# Reshaping a minibinder against a bacterial thioesterase

The target is a thioesterase from Pseudomonadota, possibly one domain of a larger protein.

Target sequence: MTPFEGHDGTYSAPVTLADRKVPAEWIDYNGHMNVAYYIMAIDQALDQFLEDELGIGEAHAARVRQGPYALQSHVQFLGELLEGASFSVSVRLIDCDAKRMHVFLELHSDGSLAATCEQMLMNVDLETRRSTPYPDWAQSRMAVMLEAHSTLERPAQLGAAIGIRRKV

The binding site spans a helical face with hydrophobic and acidic side chains, and neighboring strands bordered by positive charges. The binder has 70 residues and three helices.

Starting binder sequence: GKYYKFFEGMSPEHVQLWAQFQQEFQEAVAEFLEENGLSTDDDLDFSKSEEIQNFFDFKEEFKEELLKNQ

Here is the predicted structure of the unmutated complex.
């Protein structure tokens, strides 16, 4: 079982966090949600996911002084959100090994994909400042999650490069 | 949990600063890997990069500041 009780050891594909609403404070003078708040909302969802689904979130980090750090991140902003819009963030595991997680997050609003975030997370020991394997129990949970999430269709944005695309 | 309190205490300036530091951290890691001929497959020792160490220190100080102001 997980380091904290209440988890049945199975995973929804993808894992979707509870709906939220865009508060007035997140709106730029242009009338839309500021891009920094997209990043913050994605970070909040990732932190909740790590905590609740894998047990390697803030509580674990406080206890053992190690945890995942996003070494690489790629964000696409695909749709604008207005004040009061409802949105949710989903998280899926694309791949993992003893030290690394490749995750893909989607932000949806009103049935439309408004942003994506692809991240490579590395487990870091904060006492030594070195990369280190996740605990065996976390690796086991990642393996179960990876199998559950392998049934999902590959996102079109996964692995996308930034560039000007020209017709040949 | 406690990490929700951390995010709740962020002003618009703190949110922008947080986003900026995340990007700077990732750029510092990319430079560290390139300069040393490393990849994420390697055993990484971030204690050998002052810039990356400053990020870990800053993140702790940033979180402490926000929690203190609640």

Every structure and binding outcome here is a computational prediction, not a laboratory observation. Each mutant is built on the running best, initially the starting design, and all changes are to the binder.

## Mutant 1

Q: If only improved binding earns a place, is Q26H, L44R, D45E predicted to qualify?

A: It isn't; predicted binding drops sharply. Originally, Q26 hydrogen-bonds to the backbone of target A70 and S73, L44 pairs its backbone with target S131, and D45 forms a salt bridge with target R130. The mutant cannot be placed reliably, so its contacts offer no explanation.

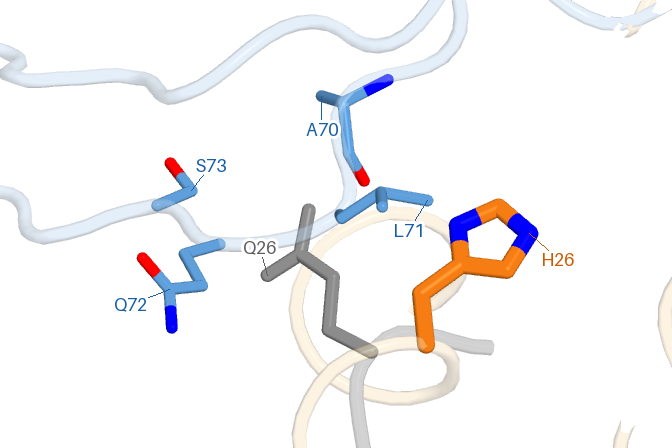
Q26H is overlaid on the earlier pose near target A70, L71, Q72 and S73, with the old side chain gray, the new one orange and target residues blue. Here and below, any dashes link polar atoms that lie close in one sampled model; some don't hold up in repeat predictions, and the text doesn't count them.

## Mutant 2

Q: How is D41E, L44A, D57L expected to compare with the running best?

A: Binding is predicted to be much impaired. Positions 41 and 57 give up salt bridges to target R100 and R129, leaving a backbone hydrogen bond and packing, respectively. A44 loses the backbone pairing with target S131. Leaving those arginines without their charged partners plausibly contributes.

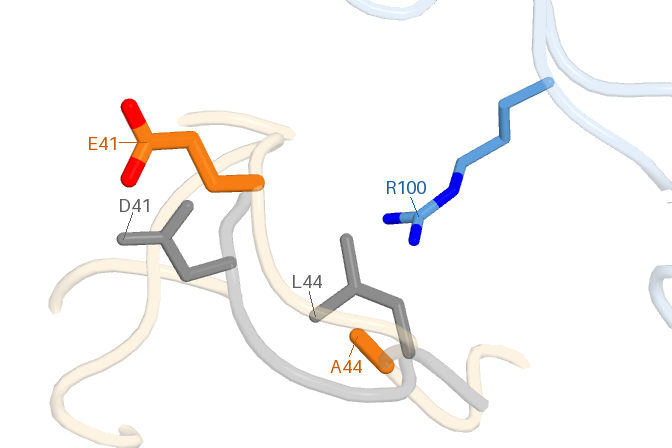
L44A and D41E are shown with target R100, the old binder overlaid on the new pose.

## Mutant 3

Q: Does computed binding rise after F25W, V29L and Q53E?

A: No, it is predicted to fall steeply. W25 trades packing against target Y69 and L71 for a hydrogen bond to the A70 backbone. L29 still meets target L71, and E53 forms a salt bridge with target R129. The new polar contacts may be poor compensation for disturbed hydrophobic packing.

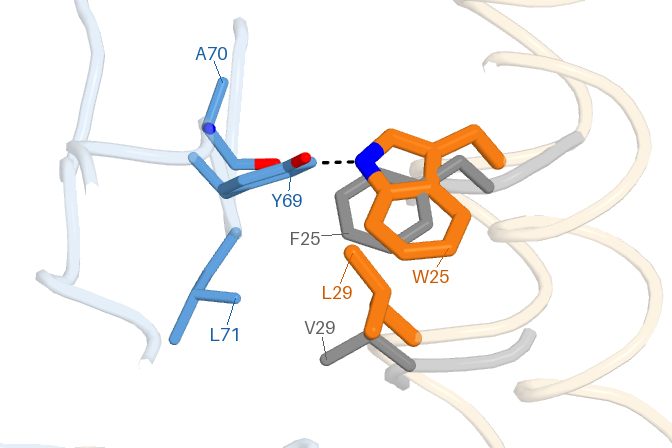
F25W and V29L appear beside target Y69, A70 and L71.

## Mutant 4

Q: Are Y3H, Q26A and F46M expected to bring about stronger binding?

A: No, modelled binding weakens greatly. H3 adds contact with target Q48 and E51, but A26 has no amide to bond to the target backbone. M46 keeps its backbone bond to target R129 while losing the ring's packing against that residue and L71. Either loss could matter.

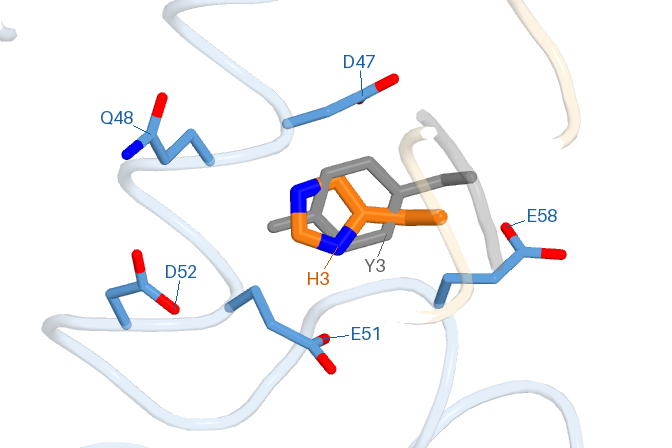
Y3H appears with target D47, Q48, E51, D52 and E58.

## Mutant 5

Q: True or false: F7Y, E27Q and F56M would boost modelled affinity?

A: True, predicted affinity goes up, and this becomes the running best. Y7 retains packing against target M40 and Q44, extends to D43 and D47, and hydrogen-bonds to D47. Position 27 has no stable contact either way, and M56 loses target V124 and L126. Tyrosine's hydroxyl seems suited to the acidic patch, though the changes share the credit.

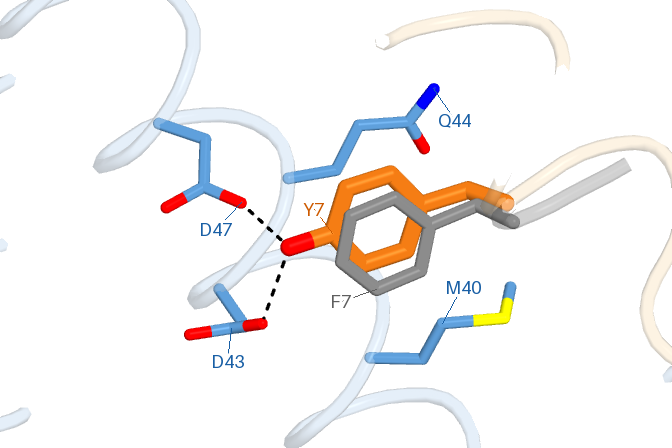
F7Y is shown against target M40, D43, Q44 and D47.

## Mutant 6

Q: Is weaker binding expected from Q22H, L44Q and K63A?

A: Yes, weaker binding is predicted. A63 cannot make the lysine's salt bridges to target D47 and E58, a plausible cost. Q44 preserves backbone bonding with target S131 but shifts its packing from M122 to L71. Position 22 only grazes the target before and after.

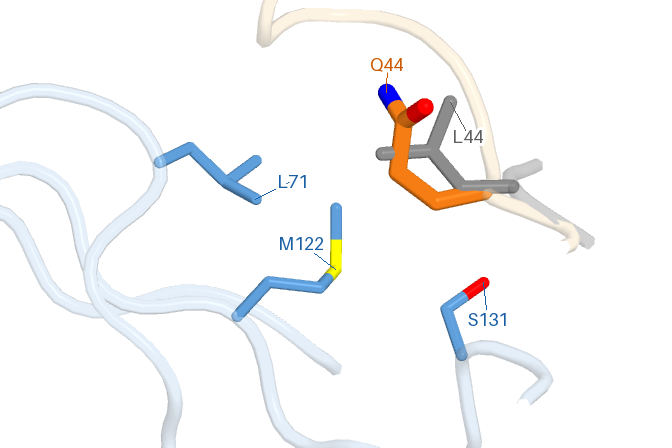
L44Q appears among target L71, M122 and S131.

## Mutant 7

Q: With a budget only for improvements, does Y4E, A19I, L66I qualify?

A: It qualifies; predicted binding goes up, and all three changes carry forward. On helix 2, A19 reaches only target A36, whereas I19 also meets I39 and M40, probably filling that hydrophobic patch better. E4 gives up a hydrogen bond to target Q48, and position 66 still makes no lasting contact. The individual contributions remain unresolved.

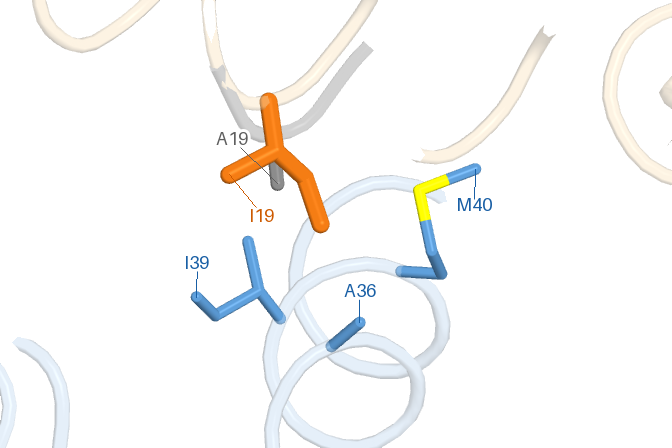
A19I is shown beside target A36, I39 and M40.

## Mutant 8

Q: What outcome is expected from Y7F, T40E and M56F?

A: Expected binding is far below that of the running best. F7 keeps its packing but loses hydrogen bonds to target D47 and the D43 backbone. E40 gains a salt bridge to target R100, and F56 recovers target V124 and L126. A drop despite those gains is consistent with a useful hydroxyl at position 7.

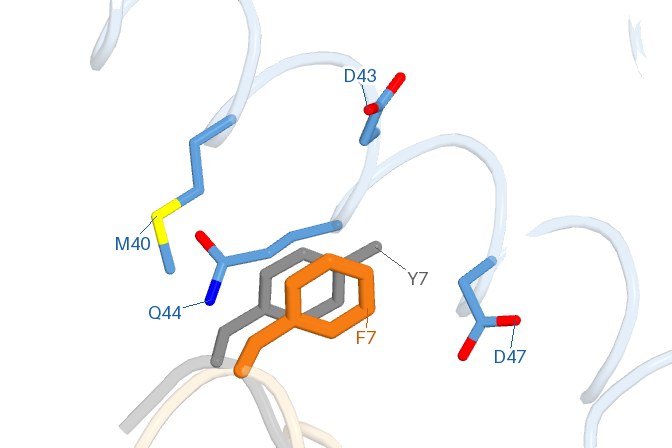
Y7F appears with target M40, D43, Q44 and D47.

## Mutant 9

Q: After Y7L, W18K and F46W, does predicted binding rise?

A: No, computed binding falls sharply. L7 and K18 both disengage from the target helix, where the aromatic side chains cover M40 and bond to D43. W46 makes the same contacts as phenylalanine, so suspicion falls mainly on the other two changes.

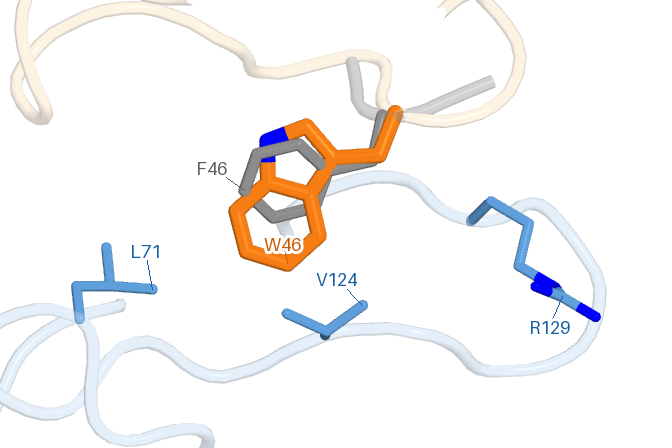
F46W is shown with target L71, V124 and R129.

## Mutant 10

Q: Are M10K, Q22V and D43E expected to give stronger binding than the running best?

A: No, predicted binding is much weaker. K10 leaves target M40, V22 cannot keep the hydrogen bond to target D43, and binder E43 loses the salt bridge to target K99. Binder Y7 also loses its hydrogen bonds, suggesting that the disruption spreads.

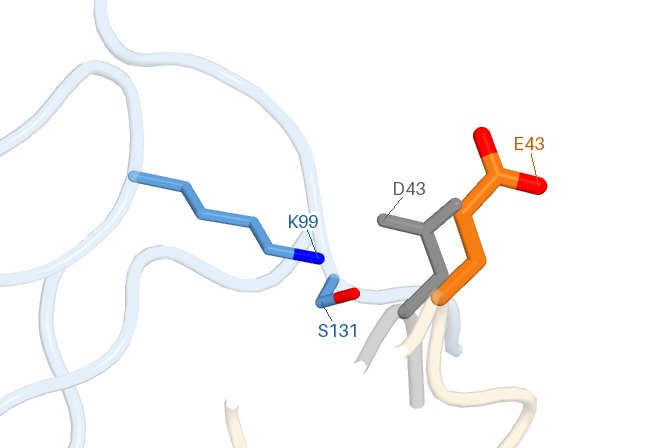
The binder's D43E change appears near target K99 and S131.

## Mutant 11

Q: True or false: M10V, W18R and I19F would raise predicted affinity?

A: False; modelled affinity goes down a long way. All three positions lose their packing against target M40. R18 does form a salt bridge with target D43, but this apparently cannot make up for uncovering the hydrophobic methionine.

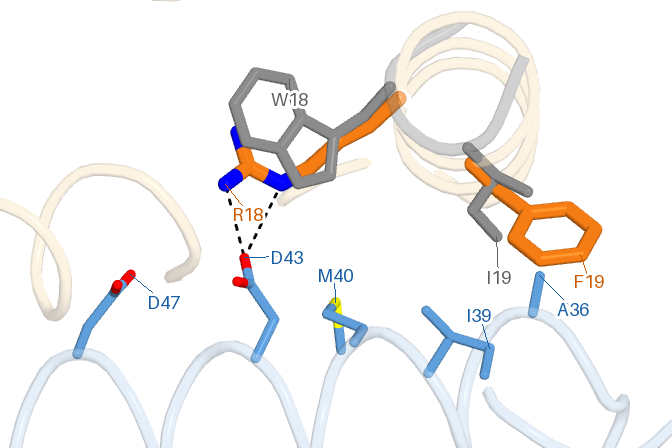
I19F and W18R are shown with target A36, I39, M40, D43 and D47.

## Mutant 12

Q: Is Y3K, T40N, D57W predicted to bind less well than the running best?

A: Yes, weaker binding is expected. K3 loses the tyrosine's packing against target Q48 and E51. W57 rests against target R129 but cannot pair with its charge. N40 adds a hydrogen bond to target R100, seemingly too little to offset these losses.

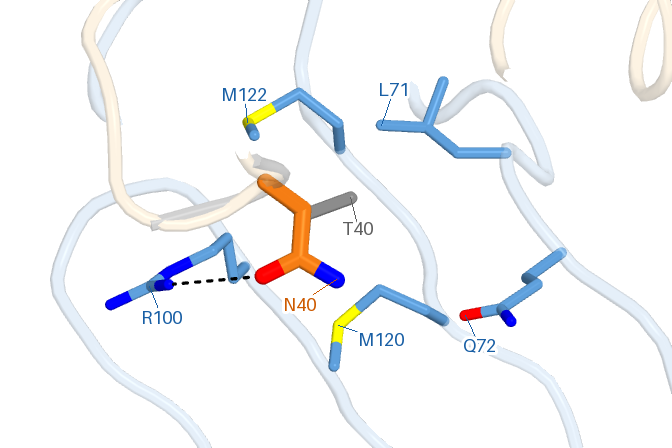
T40N appears among target L71, Q72, R100, M120 and M122.

## Mutant 13

Q: Is Y7I, S47E, M56E expected to make the cut if only better binding counts?

A: It isn't; predicted binding drops steeply. I7 still touches target M40 and Q44 but loses D43 and D47. E47 only brushes target T128 and R129, while E56 adds a salt bridge to R129. Losing the tyrosine's reach and hydrogen bonds may outweigh that extra charge pair.

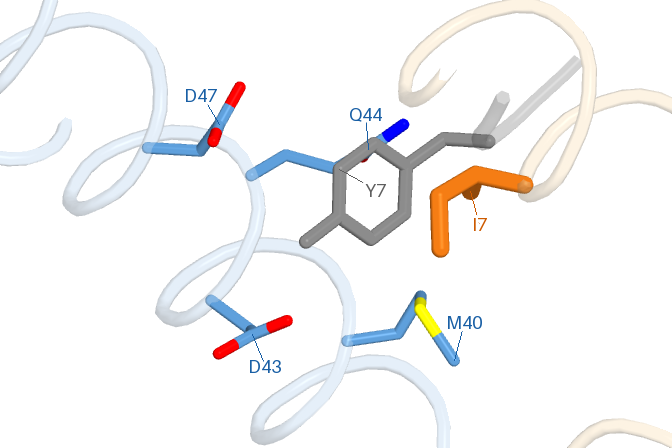
Y7I is shown against target M40, D43, Q44 and D47.

## Mutant 14

Q: Where is V15A, I19H, E60D expected to stand against the running best?

A: Binding is predicted to be impaired. The smaller A15 loses target M40, and the more polar H19 keeps only target I39. D60, a carbon shorter than glutamate, loses the salt bridge to target R65, which suggests that reach matters alongside charge.

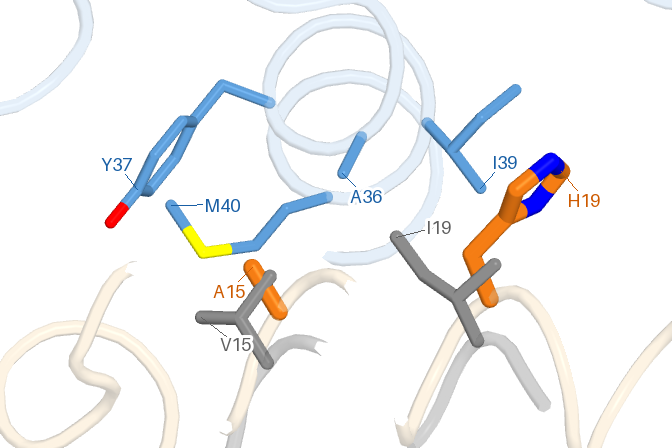
V15A and I19H appear beside target A36, Y37, I39 and M40.

## Mutant 15

Q: Does modelled binding go up with E4P, D45E and E60K?

A: No, it falls in the prediction. K60 replaces a salt bridge to target R65 with a like charge nearby, while E45 maintains the pairing with target R130. Position 4 stays at the margin of the interface, although proline could unsettle helix 1.

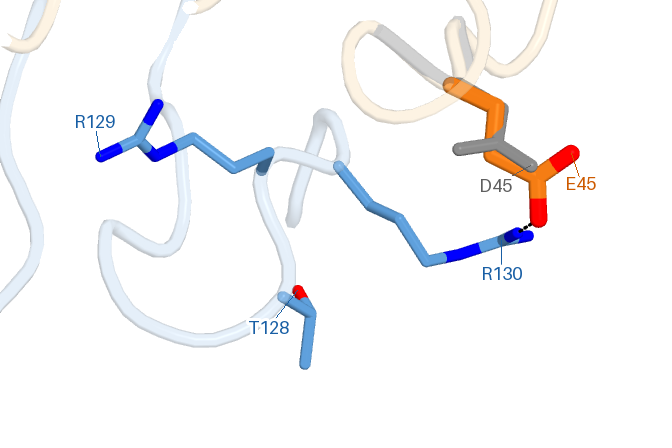
D45E is shown with target T128, R129 and R130.

## Mutant 16

Q: Is stronger binding predicted to result from I19L, Q26S and L44Y?

A: No, computed binding weakens. L19 misses target M40 despite matching isoleucine in size, hinting that branching matters. S26 bonds to the backbone of target L71 instead of A70 and loses glutamine's packing. Y44 gains target L71, but binder F25 and V29 lose it, perhaps through crowding.

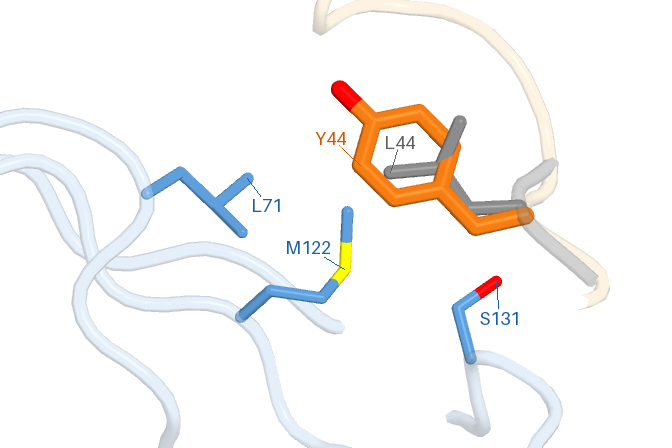
L44Y appears among target L71, M122 and S131.

## Mutant 17

Q: True or false: Y3R, Y7R and D45E would increase computed affinity?

A: False; predicted affinity goes down. R3 loses steady contact, and E45 behaves like aspartate. R7 forms salt bridges with target D43, D47 and E58, yet both it and binder I19 lose target M40. Matching the patch's charge appears insufficient without the hydrophobic packing.

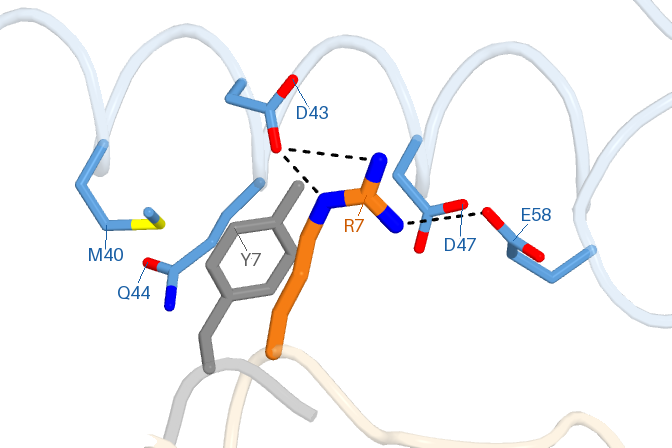
Y7R is shown with target M40, D43, Q44, D47 and E58.

## Mutant 18

Q: Are W18H, D41E and M56F expected to weaken binding?

A: Yes, the predicted binding is weaker. H18 keeps the hydrogen bond to target D43 but no longer covers M40. E41 touches target R100 without a salt bridge, the same loss seen in mutant 2. F56 regains target V124 and L126, apparently without making up the difference.

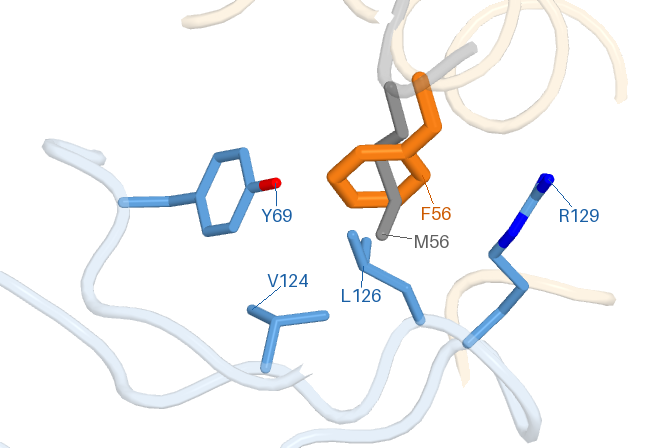
M56F appears beside target Y69, V124, L126 and R129.

## Mutant 19

Q: If improved binding is the requirement, is F25Y, D45E, S47D predicted to qualify?

A: It isn't; modelled binding goes down. E45 and D47 both form salt bridges with target R130. However, Y25, like the earlier tryptophan, exchanges packing against target Y69 and L71 for a bond to the A70 backbone. This spot may prefer a ring with no hydrogen-bond donor.

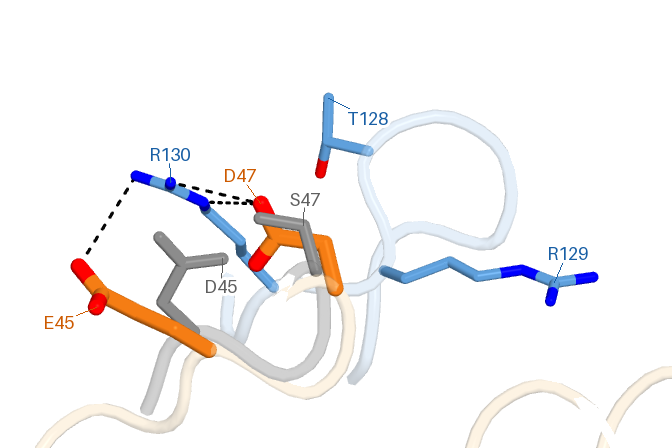
D45E and S47D are shown with target T128, R129 and R130.

## What this target wants from a binder

The best design overall is mutant 7, which carries Y4E, F7Y, A19I, E27Q, F56M and L66I. It is predicted to bind better than the starting design, with a confidently modelled interface.

Final binder sequence: GKYEKFYEGMSPEHVQLWIQFQQEFQQAVAEFLEENGLSTDDDLDFSKSEEIQNFMDFKEEFKEEILKNQ

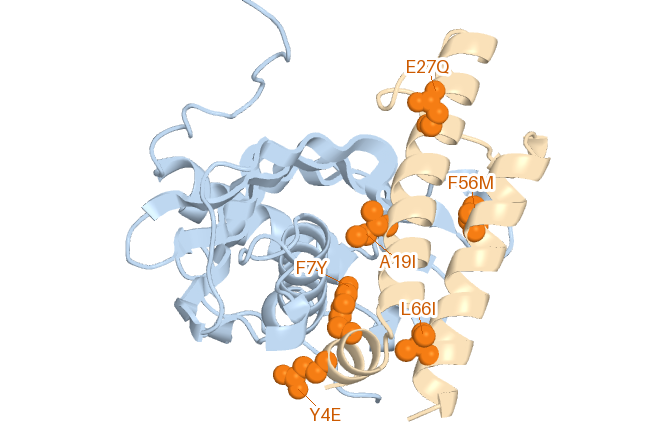
The final complex shows the target in pale blue and the binder in pale orange, with side chains that differ from the start as orange spheres.

Because changes come in groups, preferences at single positions are inferences. On the helical face, the predictions favor surrounding target M40 with binder Y7, M10, V15, W18 and I19. Tyrosine and tryptophan seem especially suitable because they combine packing with hydrogen bonds to target D43 or D47, helped by binder Q22.

Along the strands, the predictions favor hydrophobic F25, V29, F46 and M56 over the target's Y69, L71 and V124 patch. Binder Q26 bonds to the target backbone, while the backbones of L44 and F46 pair with target S131 and R129. Around the rim, binder D41, D43, D45, D57 and E60 meet target R100, K99, R130, R129 and R65, respectively, and binder K63 meets target E58.

The predictions argue against uncovering target M40, adding a donor to the ring at binder position 25, or altering the length of the acids at 41, 43 and 60. Above all, they favor extending existing contacts over trading hydrophobic packing for a new salt bridge.